Swaps in an antibody Fv against a Bradyrhizobium peptidase S33 domain protein

The surface under the binder is a beta strand, the loops at its ends and a neighboring helix, with hydrophobic side chains in the middle and charged ones around the rim. It belongs to the Peptidase S33 tripeptidyl aminopeptidase-like C-terminal domain-containing protein of Bradyrhizobium. All structures and binding effects here are inferred by computation, and none is measured.

Target sequence: MIAGTSERSVAASRYAGPESAARLIYSWSCEANYFVERPRLGFGPEEPVFNAISARDPYFSPSNPWNSDYAVTGNCADALKGNPQAVVLVVEADVHTILNRPDVREATSHFLSSVLKP

Starting Fv: VH: QVQLVQSGAEVKKPGSSVKVSCKASGGLFVASAISWVRQAPGQGLEWMGGILPILGTANYAQKFQGRVTITADESTSTAYMELSSLRSEDTAVYYCARANGYIIWRDGGFSGTMEIWGQGTTVTVSS VL: QSALTQPASVSASPGQSITISCTGTSSDIGRYDYVSWYQQHPGKAPKLLIFDVSKRPSGVSHRFSGSKSGNTASLTISGLQAEDEADYYCASYADDDTEVFGTGTKVTVL

This is the structural model for those sequences.
């Protein structure tokens, strides 16, 4: 299992090594943006991936004017299109820290228990 | 690859209920967003509601609120739609449909991209 | 009542282009970029043509394109072919966390 939040999600999304049961990407959008101009994504095409981010994340969404030169959408949905084991949870919020939200924690637990079943 | 297989056609009397099943194969069921859409003879598509198994929540179109119940059984990878108090105007083909890579807005909401469709279930309501 | 408004029918000759409009409100098409288009041949389940306003799923012809301005989305079919004769529906996510379909457009190839 590989997980990251905020800027650490860039490394979590880049990992292309063998044998990951699941990938958890919090508060990052998997896109070219002001922080990472050329993201490299190591996702397998059907790798279980959970992404959660605020709709108006102040860093990685269109709400940040420093992203104006990039075609950002503000989540990992485009990077994960066609993956039947991916979840993208976009919460209706404008804050960067979302891991403490009950809805994000419950969805995370549910995703992991489903993926990690014996 | 994801496939959706629905239960067979039903003939029902007014005032009764019908429960249509939608069994998914392939993919991760908890990662699905399952919508239910109906189409009366000669009419357009009508969204009835949907369910997000990962959140355990269902949303319903206002027209069907109180008459429709959408559920999911993760152990069998099956979604269900139950419509009660049937009337002749409920005669229609009922479809389930699934989105991959969907976006979840707040508790229970999701974008309605319906990429994979079941074959449809004909429900006829007559006396 | 809450359905998105589409023209009832559109017709054109093979090789021509047509555009189907889909008009909603600031609570659906005008608020989100979650507009999709579906093609339905008689007796068949709908097939996704366009999602997220303008994106094509794998295997859908480049002759289909989508766009949006304000509260109105559009599907354009270029190089019209006989097999494009079908019913077409738009759909949009709405701010009450529901999905709403358009009224449908029958396309006739003359």
């Amino acid at each position: 299992m590989i997980a990251g939040t905020s800027e650490r999600s860039v490394a979590a999304s880049r990992y292309a090594g063998p044998e990951s049961a699941a990938r958890l990407i919090y508060s990052w959008s998997c896109e070219a943006n002001y922080f990472v101009e050329r993201p490299r994504l190591g996702f397998g095409p059907e790798e279980p991936v959970f992404n959660a981010i605020s709709a108006r994340d102040p860093y990685f969404s269109p709400s940040n004017p420093w992203n104006s030169d990039y075609a950002v959408t503000g989540n990992c949905a485009d990077a994960l299109k066609g993956n039947p084991q991916a979840v993208v949870l976009v919460v209706e919020a404008d804050v960067h820290t979302i891991l403490n939200r009950p809805d994000v924690r419950e969805a995370t637990s549910h995703f992991l228990s489903s993926v990690l079943k014996p | 690859q994801v496939q959706l297989v629905q239960s067979g056609a039903e003939v029902k009397k007014p005032g009764s209920s019908v429960k249509v099943s939608c069994k998914a194969s392939g993919g991760l069921f908890v990662a699905s967003a399952i919508s239910w859409v109906r189409q009366a003879p000669g009419q357009g598509l009508e969204w009835m509601g949907g369910i997000l198994p990962i959140l355990g929540t269902a949303n319903y179109a206002q027209k069907f609120q109180g008459r429709v119940t959408i559920t999911a059984d993760e152990s069998t990878s099956t979604a269900y739609m139950e419509l009660s108090s049937l009337r002749s105007e409920d005669t229609a083909v009922y479809y389930c449909a699934r989105a991959n890579g969907y976006i979840i807005w707040r508790d229970g909401g999701f974008s309605g991209t319906m990429e994979i469709w079941g074959q449809g279930t004909t429900v006829t309501v007559s006396s | 009542q809450s359905a998105l408004t589409q023209p009832a029918s559109v017709s054109a000759s093979p090789g021509q282009s047509i555009t189907i409009s889909c008009t909603g409100t600031s609570s659906d098409i005008g608020r989100y970029d979650y507009v999709s288009w579906y093609q339905q041949h008689p007796g068949k389940a709908p097939k996704l043509l366009i999602f997220d306003v303008s994106k094509r799923p794998s295997g859908v012809s480049h002759r289909f394109s989508g766009s949006k301005s304000g509260n109105t989305a559009s599907l354009t079919i270029s190089g019209l072919q006989a097999e494009d004769e079908a019913d077409y529906y738009c759909a949009s996510y709405a701010d009450d966390d529901t999905e709403v379909f358009g009224t449908g457009t029958k396309v006739t190839v003359l």

Numbering is sequential along each chain and follows no antibody scheme. In the starting model, VH Leu28 in CDR-H1 lies against target Gln85, Phe111 and Val115. VH Ile54 in CDR-H2 sits among target Phe50, Val87, Ala107, His110 and Phe111. At the rim, VH Arg98 hydrogen bonds to the backbone of target Pro84, and VL Lys55 forms a salt bridge with target Asp78. This design is the first running best, and each mutant is built on the running best and compared with it.

VH G27P, in CDR-H1, is predicted to be strongly deleterious. The glycine only grazes target Pro84 and Gln85, and the mutant cannot be placed reliably on the target. Proline restricts the backbone and removes its amide hydrogen, so it may disturb the loop that presents VH Leu28.

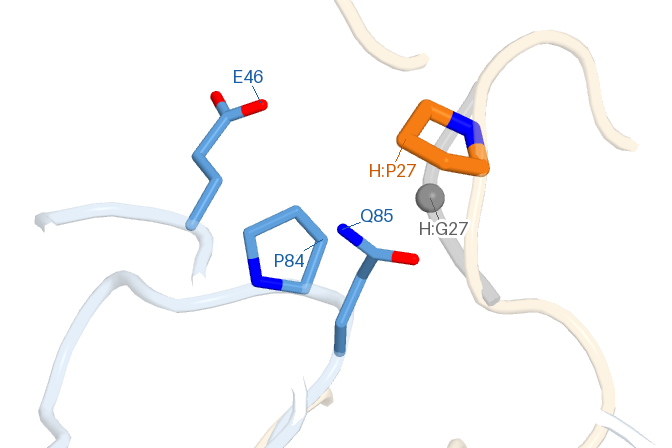
VH G27P beside target Glu46, Pro84 and Gln85, with the old residue in gray, the new in orange and the target's residues in blue. In every panel, a dashed line is a polar contact in that particular model; some don't hold up in repeat predictions, and the text doesn't count them.

VH Y102W, in CDR-H3, underperforms in silico by a wide margin. The tyrosine makes slight contact with target Val88, while the tryptophan mutant has no dependable binding geometry. So light a contact does not explain the loss, though the larger ring may fit poorly beside the strand.

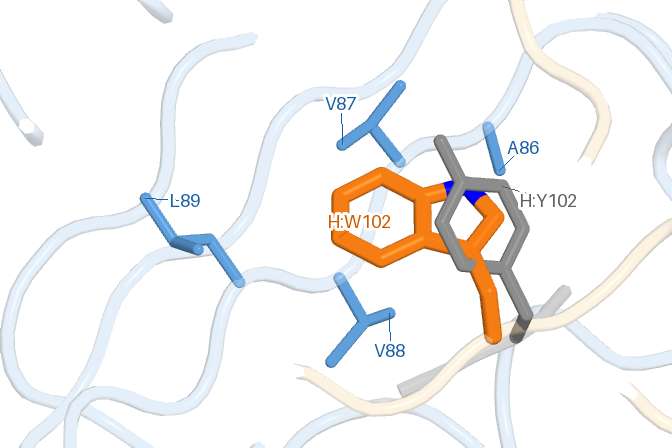
VH Y102W with target Ala86, Val87, Val88 and Leu89.

VH W105K, further along CDR-H3, gives a large predicted loss. The tryptophan brushes target Val90 and Glu92, and with lysine the model settles on no clear arrangement. A positive charge might seem suited to the nearby glutamate, but a thin, flexible chain is probably a poor substitute for the broad indole ring.

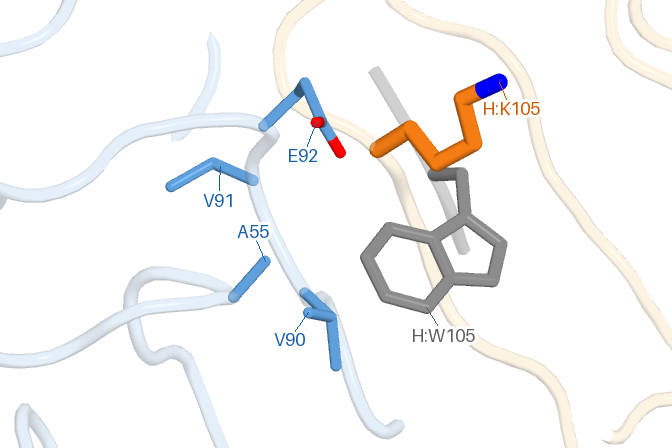
VH W105K with target Ala55, Val90, Val91 and Glu92.

With VH N100S, also in CDR-H3, predicted binding is stronger. The asparagine skims target Asn83 and Pro84, whereas the serine has no lasting contact with the target. The new contact is further along the loop, where VH Ile104 now rests on target Val90. A shorter polar side chain may let CDR-H3 settle closer to the strand. The swap is carried forward in the new running best.

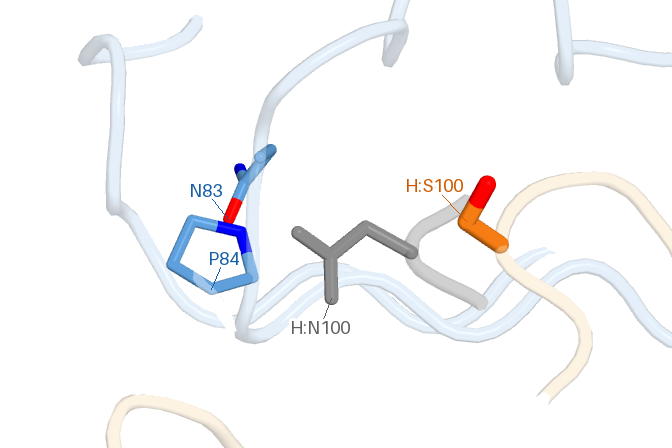
VH N100S with target Asn83 and Pro84.

VH I54Y, in CDR-H2, is predicted to destabilize the complex severely. Isoleucine fills the largely hydrophobic patch of target Phe50, Val87, Ala107, His110 and Phe111, and its backbone hydrogen bonds to His110. The mutant's placement is too uncertain to read contacts from. The patch probably needs a close match in shape, which a long ring with a polar tip would not provide.

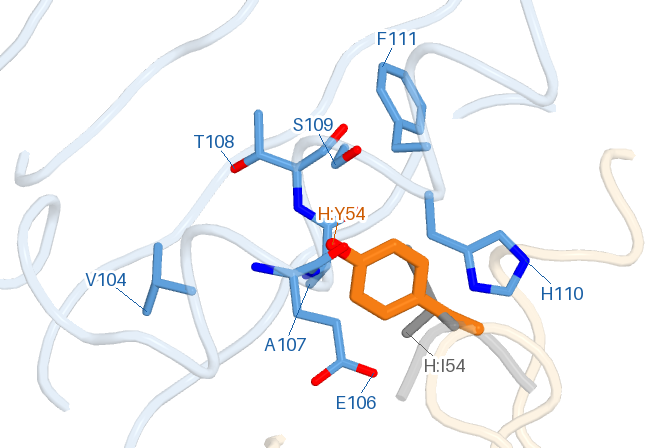
VH I54Y with target Val104 and the stretch from Glu106 to Phe111.

VH R98E, at the base of CDR-H3, brings a large predicted loss. In the running best, the arginine no longer holds a steady contact with the target, and the glutamate mutant yields no trustworthy complex. Direct contacts therefore offer no explanation. Reversing the charge may upset the support of the loop within the antibody.

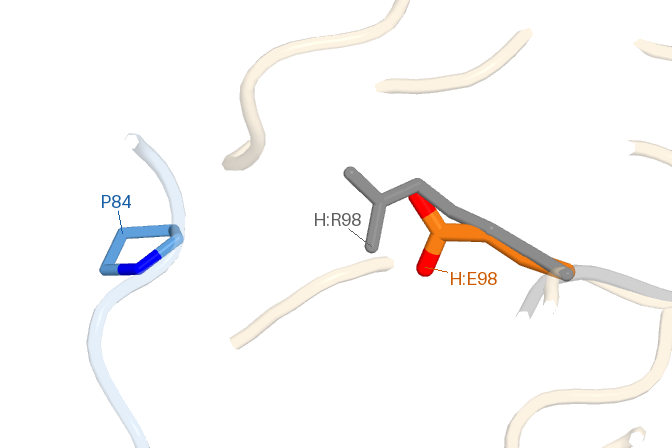
VH R98E with target Pro84.

For VH G26V, in CDR-H1, predicted binding is far weaker. The glycine only just reaches target Pro84, and the valine mutant has no well-defined position on the target. As with its neighbor VH Gly27, the likely issue is backbone freedom, since glycine can adopt turns that a beta-branched residue resists.

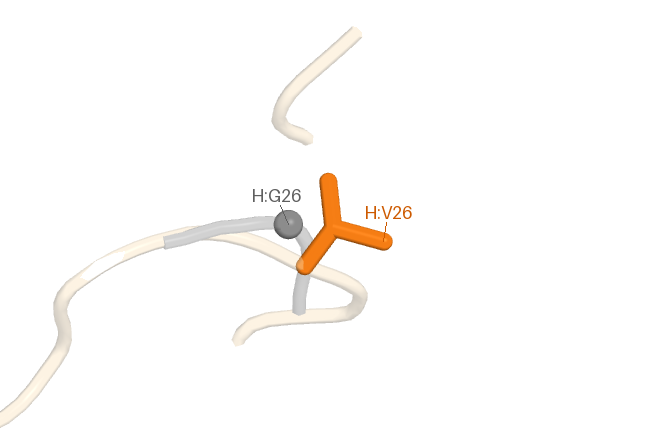
VH G26V, with no target residue near enough to be drawn.

VL P57W, in CDR-L2, underperforms in silico, plainly but less severely. Neither residue keeps a contact with the target, so the interface does not account for the result. The large aromatic side chain finds no partner there.

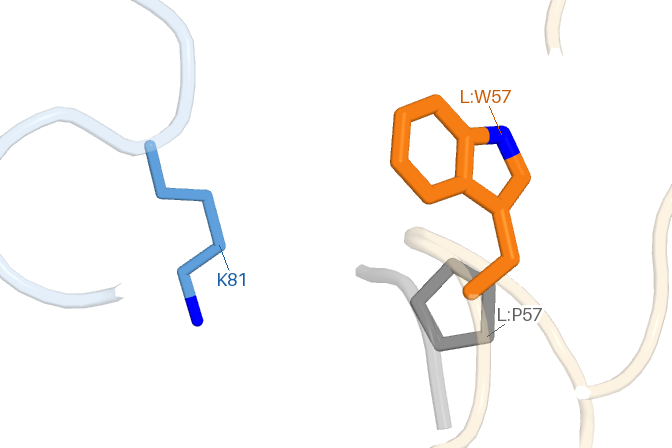
VL P57W with target Lys81.

VH I54V, in CDR-H2, is predicted to be strongly deleterious. Valine retains the backbone hydrogen bond to target His110 and the packing against Ala107, but loses the packing against target Phe50, Val87, His110 and Phe111. It is only a methylene smaller than isoleucine. Together with the tyrosine mutant, this suggests a site that must be filled without being overfilled.

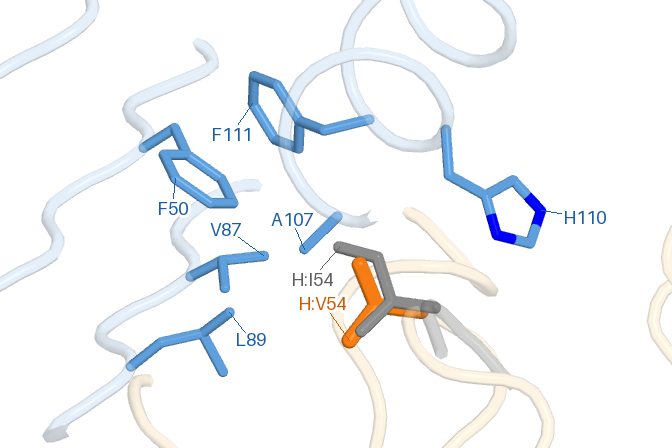
VH I54V with target Phe50, Val87, Leu89, Ala107, His110 and Phe111.

VH W105G, in CDR-H3, makes predicted binding much weaker. In the running best, the tryptophan is far more engaged than at the start. It lies against target Leu89 and Asp103, hydrogen bonds to Asp103, and pairs its backbone with those of target Val90 and Glu92. No reliable complex emerges with glycine. Glycine could in principle make the same backbone bonds, so the indole probably helps hold the loop where they can form.

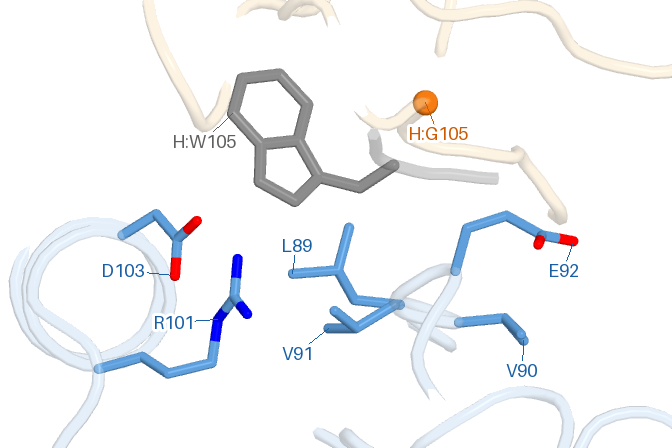
VH W105G with target Leu89 to Glu92, Arg101 and Asp103.

VH L28Y, in CDR-H1, is predicted to destabilize the complex greatly. Leucine nestles against target Gln85, Phe111 and Val115 while its backbone hydrogen bonds to that of target Pro84. How the tyrosine mutant would dock is unresolved. This spot between loop and helix seems to suit the shape of leucine better than a longer, flat ring.

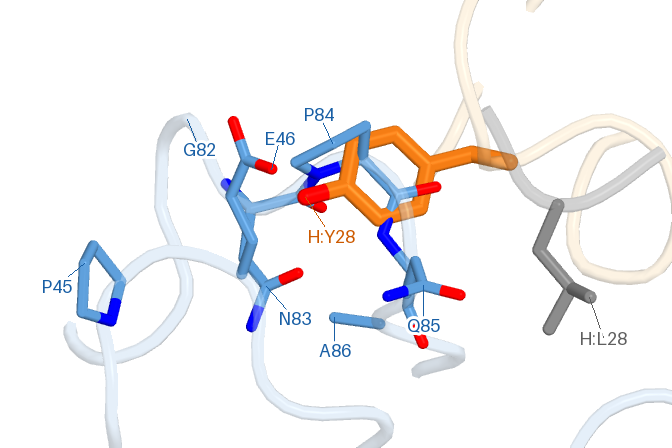
VH L28Y with target Pro45, Glu46 and Gly82 to Ala86.

VL K55Y, in CDR-L2, heavily underperforms the running best in silico. The lysine, which began in a salt bridge with target Asp78, now only grazes target Thr73, and the mutant cannot be positioned with confidence. Positive charge may still be useful near this acidic part of the rim, but the contacts do not explain a loss this large.

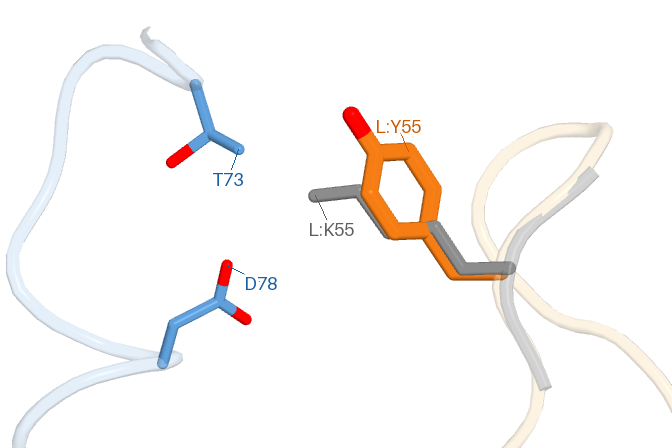
VL K55Y with target Thr73 and Asp78.

VH A99S, at the base of CDR-H3, is predicted to be beneficial. Neither alanine nor serine has a persistent target contact. Elsewhere, VH Gly101 gains a backbone hydrogen bond to the backbone of target Val88, while VH Ile54 loses its packing against target Val87. The added hydroxyl may favor a loop shape that pairs further along the strand. This mutant becomes the running best, carrying VH A99S/N100S.

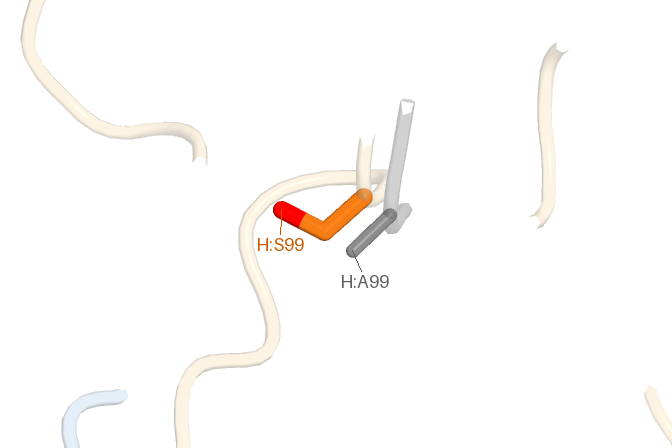
VH A99S, with no target residue near enough to be drawn.

VH Y102F, in CDR-H3, gives a large predicted loss. The tyrosine now lies across target Ala77, Val88 and Val90, and the phenylalanine mutant has no convincing bound arrangement. Only the hydroxyl is removed, and it has no modelled hydrogen bond to the target, so the cause is unclear. With tryptophan also disfavored, the position seems to need both the size and the polar tip of tyrosine.

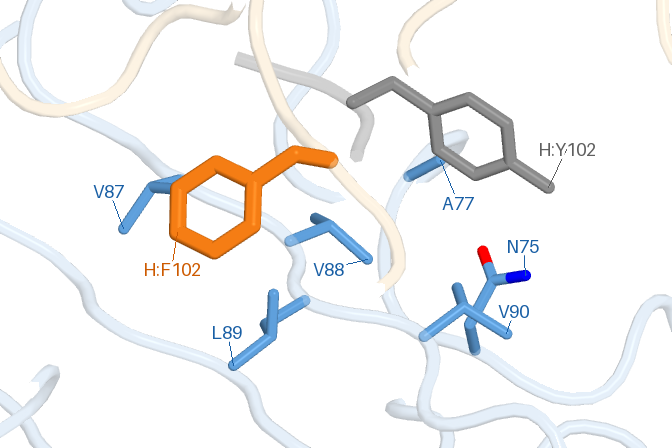
VH Y102F with target Asn75, Ala77 and Val87 to Val90.

With VL Y34W, in CDR-L1, predicted binding is far weaker. The tyrosine rests against target Glu92 and hydrogen bonds to it. Tryptophan scarcely reaches that glutamate, and nearby VL Tyr32 loses its own packing there. A phenol hydroxyl is a good donor to a carboxylate, and the bulkier indole probably cannot put its donor in the same place.

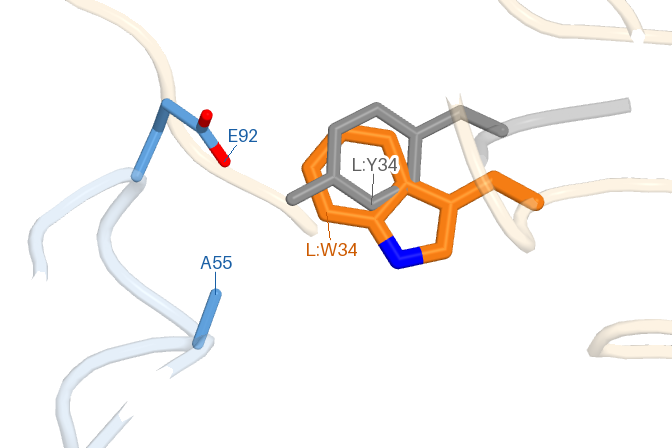
VL Y34W with target Ala55 and Glu92.

VH L55F, in CDR-H2, is predicted to be neutral. Leucine lies along the helix at target Asp103, Glu106 and Ala107. Phenylalanine keeps Asp103 and Ala107 and trades Glu106 for target Leu89 on the strand. The exchange appears to balance, and the running best keeps leucine.

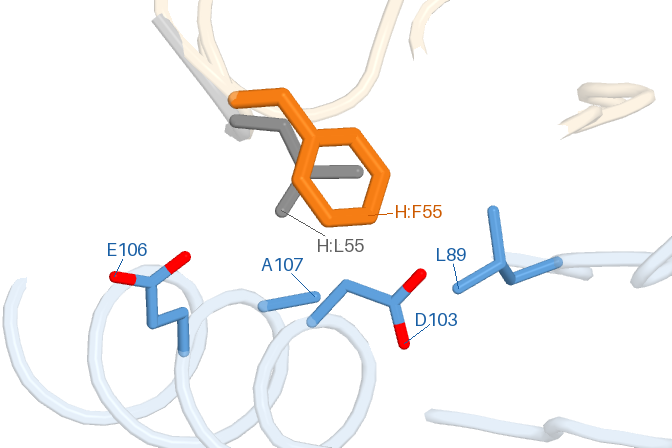
VH L55F with target Leu89, Asp103, Glu106 and Ala107.

VH L28I, in CDR-H1, is predicted to be strongly deleterious. Isoleucine keeps the backbone hydrogen bond to target Pro84 and the packing against target Gln85, Phe111 and Val115, so the contacts leave the loss unexplained. Branching nearer the backbone may strain the loop or loosen the fit. Like the tyrosine mutant, it points to a preference for the particular shape of leucine.

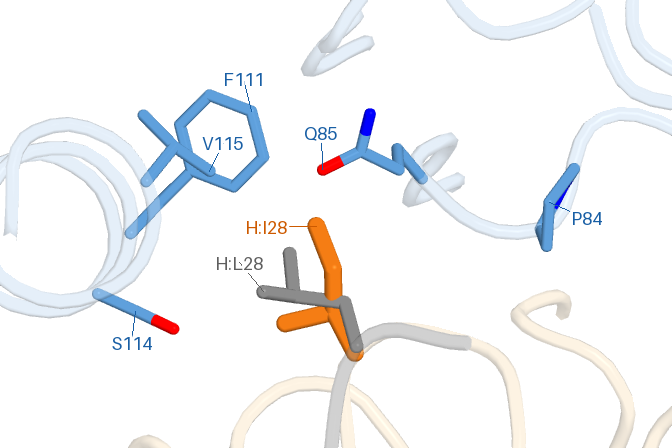
VH L28I with target Pro84, Gln85, Phe111, Ser114 and Val115.

The overall best design is VH A99S/N100S. Its predicted binding is far stronger than that of the start, and its interface is modelled with confidence.

Final Fv: VH: QVQLVQSGAEVKKPGSSVKVSCKASGGLFVASAISWVRQAPGQGLEWMGGILPILGTANYAQKFQGRVTITADESTSTAYMELSSLRSEDTAVYYCARSSGYIIWRDGGFSGTMEIWGQGTTVTVSS VL: QSALTQPASVSASPGQSITISCTGTSSDIGRYDYVSWYQQHPGKAPKLLIFDVSKRPSGVSHRFSGSKSGNTASLTISGLQAEDEADYYCASYADDDTEVFGTGTKVTVL

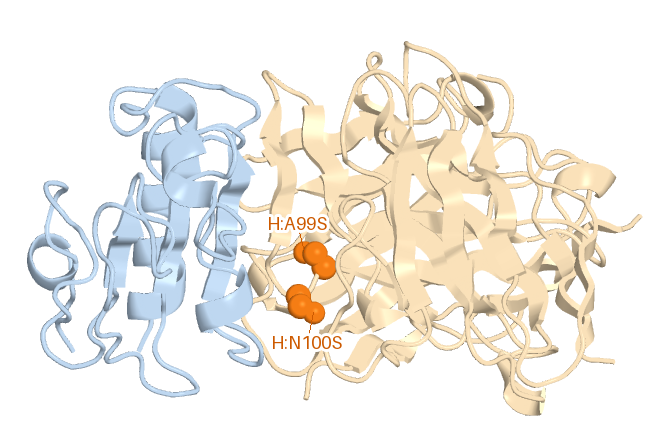
The whole final complex, with the target in pale blue, the binder in pale orange and the side chains of VH A99S/N100S as orange spheres.

The predictions favor a binder that pairs CDR-H3 with the target strand. The backbones of VH Gly101, Ile103 and Trp105 hydrogen bond along target Val88, Val90 and Glu92, while the side chains of VH Tyr102, Ile103, Ile104 and Trp105 cover the strand's hydrophobic residues. Tyrosine at VH 102 and tryptophan at VH 105 are preferred to every replacement tried. Serines at VH 99 and 100 are favored without steady target contacts of their own, probably because they shape the loop.

Toward the helix, the models favor closely fitting aliphatic side chains: leucine at VH 28 against target Phe111 and Val115, and isoleucine at VH 54 against target Ala107, His110 and Phe111. VH 55 is more tolerant and accepts leucine or phenylalanine. At the polar rim, tyrosine is favored at VL 34, where it hydrogen bonds to target Glu92. The final model also has VH Glu74 hydrogen bonded to target His110 and VH Asp107 in a salt bridge with target Arg101, though no mutant tests either.

The predictions disfavor resizing or rebranching the fitted side chains, even conservatively, and stiffening the CDR-H1 glycines at VH 26 and 27. They also disfavor glutamate for VH Arg98, tyrosine for VL Lys55 and tryptophan for VL Pro57, so a residue with little target contact is not necessarily free to change.